Designing a minibinder against a glycerol-3-phosphate dehydrogenase domain protein

The target is the glycerol-3-phosphate dehydrogenase NAD-dependent N-terminal domain-containing protein from Gammaproteobacteria.

Target sequence: MAEQQINVAVLGGGSFGTALASIAADNGARVRQWMRDETLVSQINNEHLNGRYLPHYLMNPAVHASSDIQAVLADAELVLIAIPSKAFRSVVQAAKAWLTPNQILVSTTKGIEQEGFLLMSQVLEQETGFSHIGVIAGPNLASEIADKQLTATVIASADPLTRTRVQQALGCRYFRVYASDDRHGVELGGALKIYTPLPQAWRLR

Starting binder sequence: GELEKYRRQYAKVEEAAEKAQNATTPDDALKWMQALSVHFEKLYDAFPNDPDVQQLAFDTAELMEKLYAKLKRLDAEAKAARQ

All structures and outcomes are computed, not measured: shifts in binding reflect how a structure prediction model judges each variant's interface.

Round 1. Problem: The starting binder is the first template, meaning the best design so far. What do the changes S37Y, Y68I and D75L do to it? Solution: The modelled interaction gets much weaker. In the template, binder S37 on helix 2 hydrogen-bonds to the backbone of target L192, and binder D75 on helix 3 rests against target F117. Binder Y68, also on helix 3, lies against the target's L119, H184 and L188 and hydrogen-bonds to its Q122 and F117 backbone. The variant cannot be placed reliably, so its contacts are unknown and no single change takes the blame.

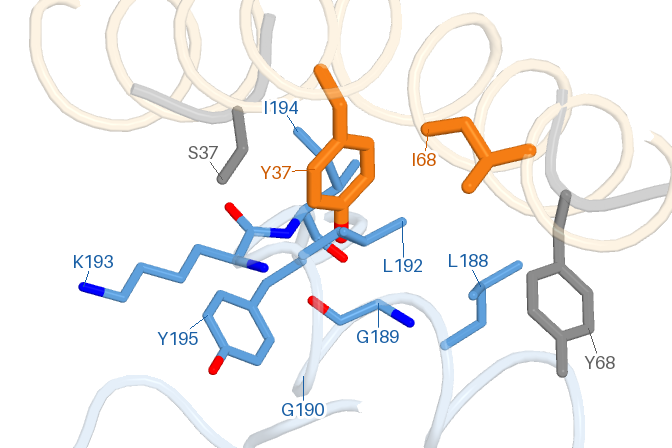
Y68I and S37Y are overlaid on the template's pose near target L188, L192 and I194, with old side chains gray, new ones orange and target residues blue. The close-ups each come from a single predicted structure, whose polar contacts are dashed; the text goes by what most predictions agree on, which may be fewer bonds.

Round 2. Problem: What follows from reversing a charge on helix 3 with E65R? Solution: A much stronger modelled interaction results, and this variant becomes the template. Binder E65 hydrogen-bonds to target H184, whereas R65 forms a salt bridge with target D182. A long, positive side chain probably suits this acidic neighbour better than another negative charge does.

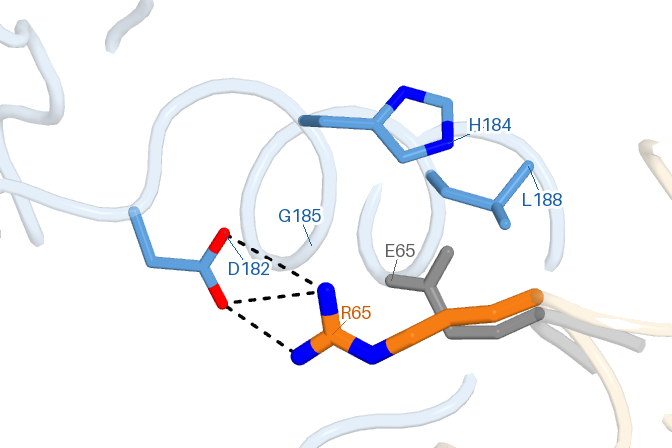
E65R is shown with target D182, H184, G185 and L188.

Round 3. Problem: How does the template respond to R65L with Y68S? Solution: Its modelled interaction weakens sharply, and no dependable pose emerges. Leucine cannot keep the salt bridge to target D182, and serine lacks the ring that lies against target L119, H184 and L188. Either loss could be responsible.

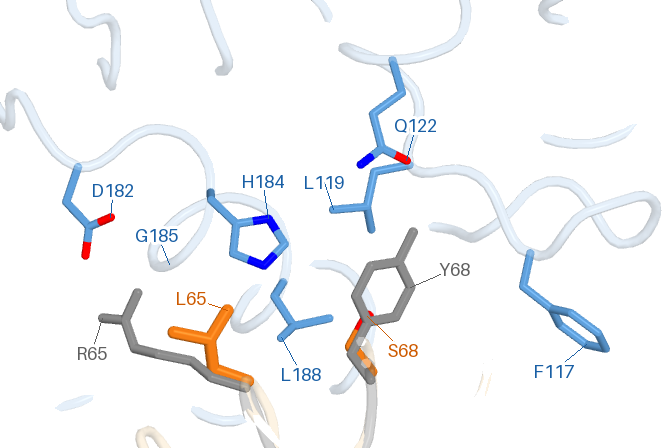
Y68S and R65L are laid onto the template's pose beside target L119, Q122, D182 and H184.

Round 4. Problem: Binder L71 on helix 3 touches target F117. What does L71M do? Solution: The modelled interaction stays about the same, so the template keeps leucine. Methionine meets the same ring, which binder K72 now touches too. Either hydrophobic side chain seems adequate here.

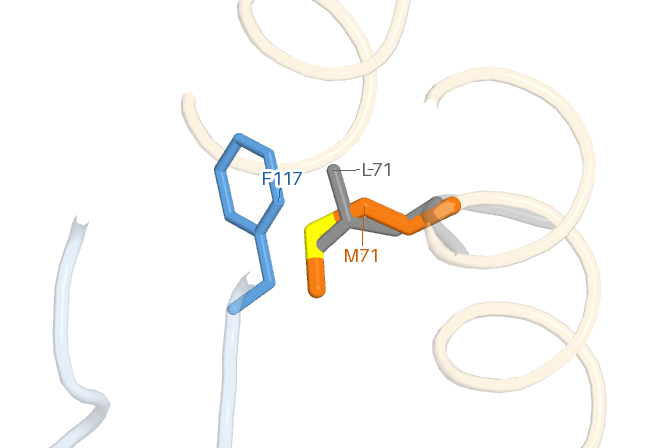
L71M is shown next to target F117.

Round 5. Problem: What comes of adding a hydroxyl on helix 3 through F58Y? Solution: There is little difference in the modelled interaction, and F58 stays. Both rings lie against target T196 and P197. Tyrosine adds a hydrogen bond to the backbone of P197, but this may only replace a bond to water.

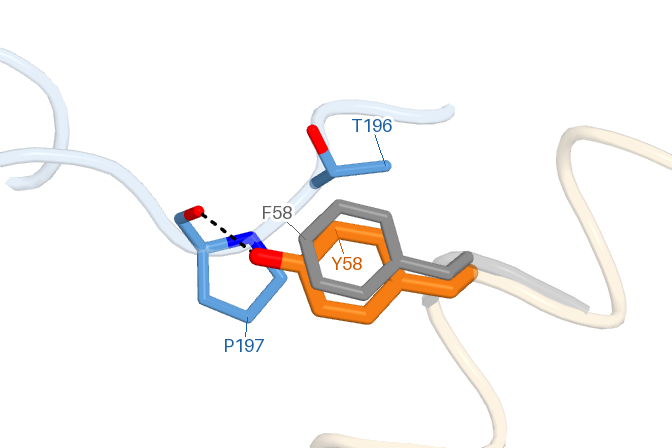
F58Y appears alongside target T196 and P197.

Round 6. Problem: What happens when L30V, F58R and L71K come together? Solution: The modelled interaction becomes far weaker, with no trustworthy placement of the binder. In the template, L30 on helix 2 and L71 both touch target F117, while F58 covers target T196 and P197. Putting charges at two hydrophobic contacts and shortening another plausibly spoils the packing, though the effects cannot be separated.

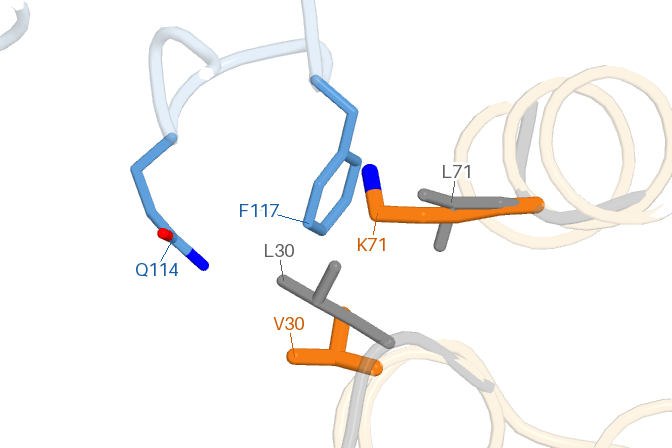
L30V and L71K are superimposed on the template's pose near target Q114 and F117.

Round 7. Problem: How do L30E, S37A and Y68S fare? Solution: They greatly weaken the modelled interaction and leave the pose uncertain. Judging from the template, binder E30 would put a charge beside target F117, A37 would lack the hydroxyl for bonding to target L192, and S68 would give up the tyrosine's broad contact. Any of these may contribute.

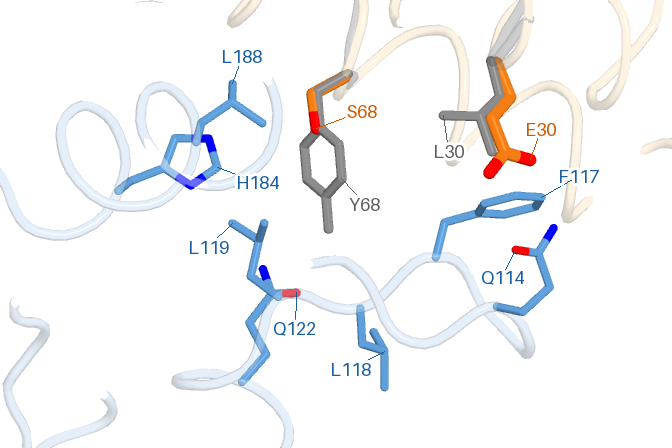
Y68S and L30E are drawn on the template's pose with target F117, L119, Q122 and L188.

Round 8. Problem: What is the effect of H39N and Y44S, both on helix 2? Solution: The modelled interaction gets stronger, and both changes join the template. Binder position 39 has no consistent target contact before or after, and Y44 only grazes target P197, a touch that S44 loses. The contacts do not explain this gain.

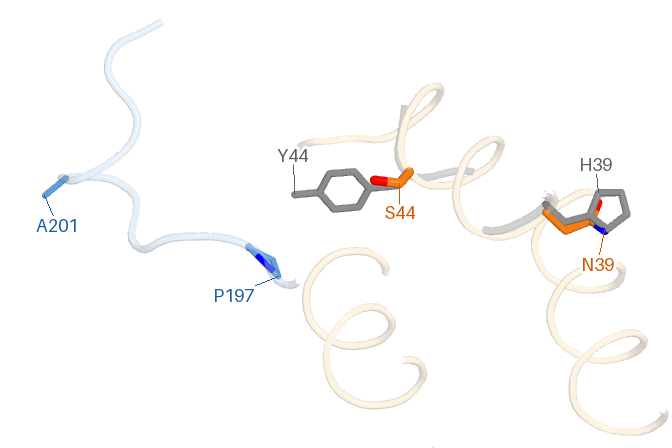
Y44S and H39N are shown with target P197 and A201.

Round 9. Problem: What does Y68L do on its own? Solution: It makes the modelled interaction much weaker, and the binder has no reliable pose. Leucine is hydrophobic, but it has neither the ring that lies against target L119, H184 and L188 nor a hydroxyl for bonding to target Q122 and the F117 backbone. This isolates the importance of binder Y68, whose loss may also account for rounds 1, 3 and 7.

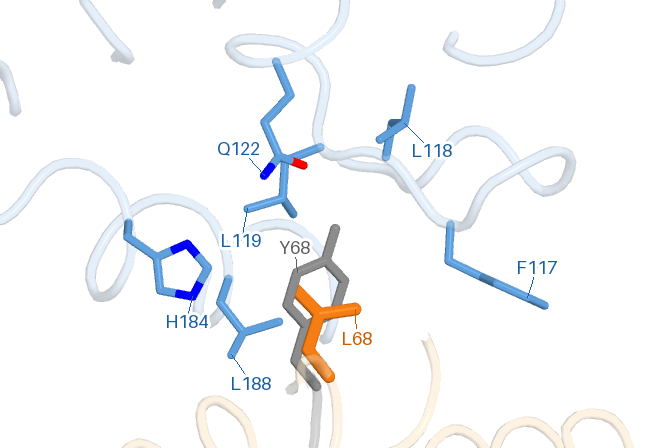
Y68L is shown among target F117, L119, Q122, H184 and L188.

Round 10. Problem: Where do Q54Y, F58L and A61I, along helix 3, lead? Solution: They lead to a weaker modelled interaction. Binder position 54 moves from target P197 to I194, and L58 loses the phenylalanine's hold on target T196 and P197. Binder I61 presses against target L192, I194 and Y195, where alanine made little contact. The whole pose shifts: among other exchanges, binder D45 gains a salt bridge with target K193, while binder S37, T60 and M64 lose contacts with target L192 or I194. The new contacts apparently do not repay the lost ones.

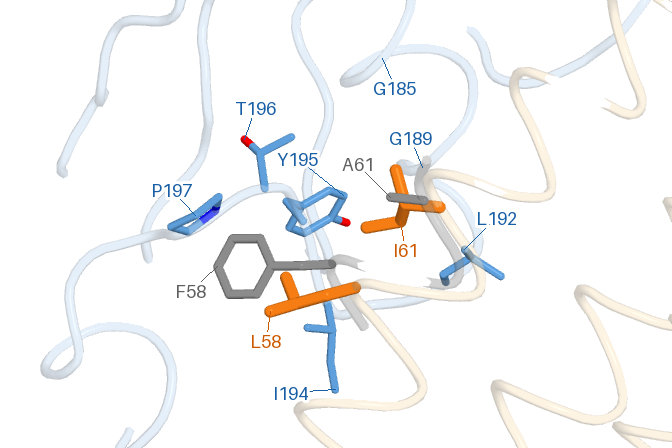
A61I and F58L appear with target L192, I194, Y195, T196 and P197.

Round 11. Problem: How do A57G, K72Q and D75H on helix 3 affect the template? Solution: The modelled interaction weakens. Binder G57, like alanine, only brushes the target loop around I194. Binder Q72 keeps the hydrogen bond to the backbone of target G116 and adds one to that of F117, while binder H75 touches target G116 as well as F117. However, binder K79 loses its salt bridge with target E115. That loss, or glycine loosening the helix, may outweigh the additions.

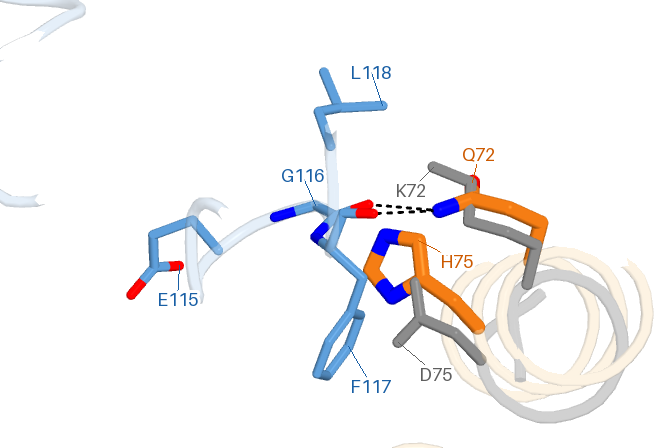
K72Q and D75H are shown beside target E115, G116 and F117.

Round 12. Problem: What does the single change R65H bring? Solution: It brings a far weaker modelled interaction. Binder H65 leans on target G185 and L188, but the salt bridge to target D182 is gone. Histidine is shorter than arginine and mostly neutral, so this result, like round 2, suggests that the charge pair is what matters.

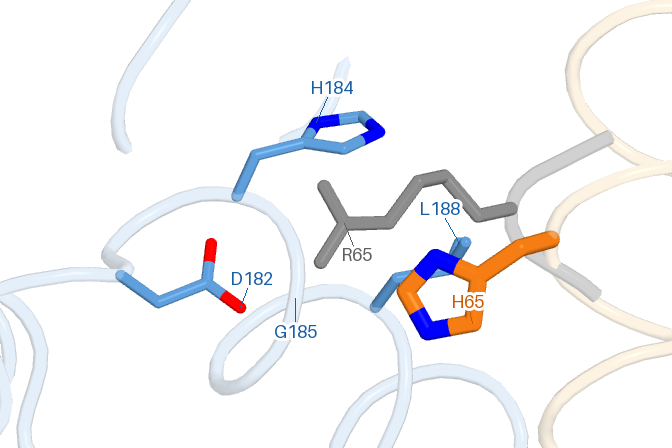
R65H is drawn with target D182, H184, G185 and L188.

Round 13. Problem: What happens with L30I, S37G and T60V? Solution: The modelled interaction grows stronger, and all three enter the template. Binder I30 still touches target F117, and V60 on helix 3 meets target I194 as threonine did, now without a polar hydroxyl. Binder G37 gives up the hydrogen bond to target L192 and only skims that region, while binder E41 gains packing and a salt bridge with target K193. The new charge pair or the more hydrophobic contact could explain the gain, but this round isolates neither.

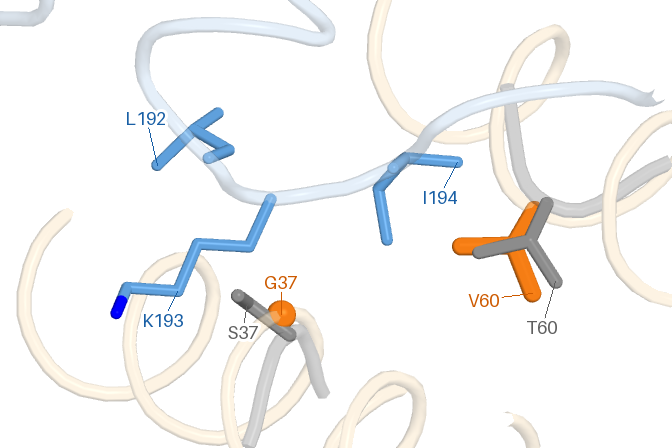
S37G and T60V are shown near target L192, K193 and I194.

Round 14. Problem: What results from enlarging two helix 3 side chains with A61M and M64F? Solution: The modelled interaction gets weaker. Binder M61 reaches target G185, L188, G189 and T196, far more than alanine does, and F64 adds target L188 to the existing contacts with L192 and I194. Yet binder E41 loses its salt bridge with target K193, perhaps because the extra bulk disturbs the fit.

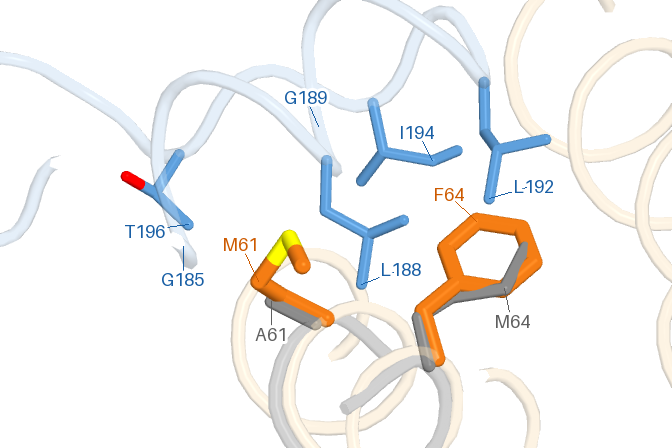
M64F and A61M appear among target G185, L188, L192, I194 and T196.

Round 15. Problem: What does restoring the original residue with I30L do? Solution: The modelled interaction holds roughly steady, and the template keeps I30. Both isomers rest against target F117. The gain in round 13 therefore probably comes from S37G, T60V or both.

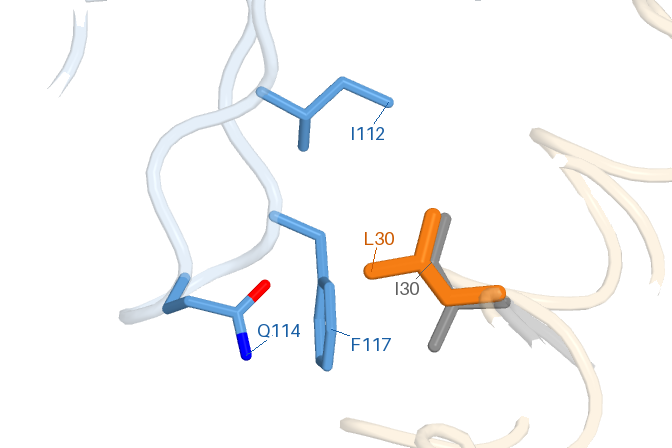
I30L is shown with target I112, Q114 and F117.

The best design is the template from round 13, carrying L30I, S37G, H39N, Y44S, T60V and E65R. Its modelled interaction is much stronger than the starting binder's, and its interface is predicted with confidence.

Final binder sequence: GELEKYRRQYAKVEEAAEKAQNATTPDDAIKWMQALGVNFEKLSDAFPNDPDVQQLAFDVAELMRKLYAKLKRLDAEAKAARQ

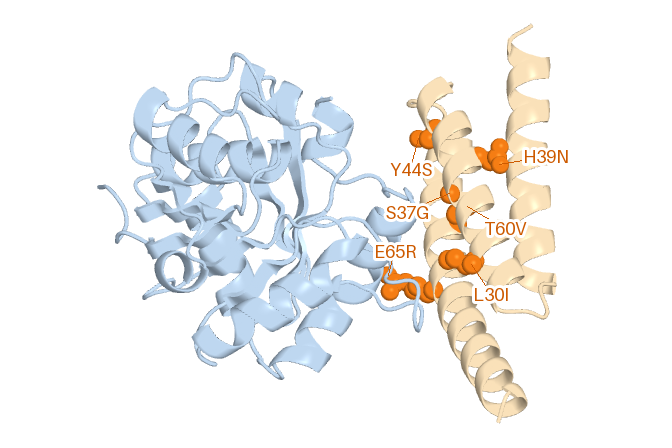
The final complex is shown with the target pale blue, the binder pale orange and side chains that differ from the start as orange spheres.

Against this target, the predictions most clearly favor two binder residues on helix 3. Tyrosine at 68 combines packing against target L119, H184 and L188 with hydrogen bonds to target Q122 and the F117 backbone. Arginine at 65 pairs with target D182.

Around these, the predictions favor hydrophobic side chains on two target patches. Target F117 accepts leucine or isoleucine at binder position 30 and leucine or methionine at 71. The target stretch from L192 to P197 is covered by binder F40, V60 and M64, with phenylalanine or tyrosine at 58. Binder G37 with V60, and N39 with S44, are supported only as pairs.

The predictions disfavor replacing binder Y68 or R65. With less certainty, since those changes come in groups, they also disfavor charges at binder positions 30, 58 and 71, added bulk around 61 and 64, and losing the salt bridges from binder E41 and K79 to target K193 and E115, respectively.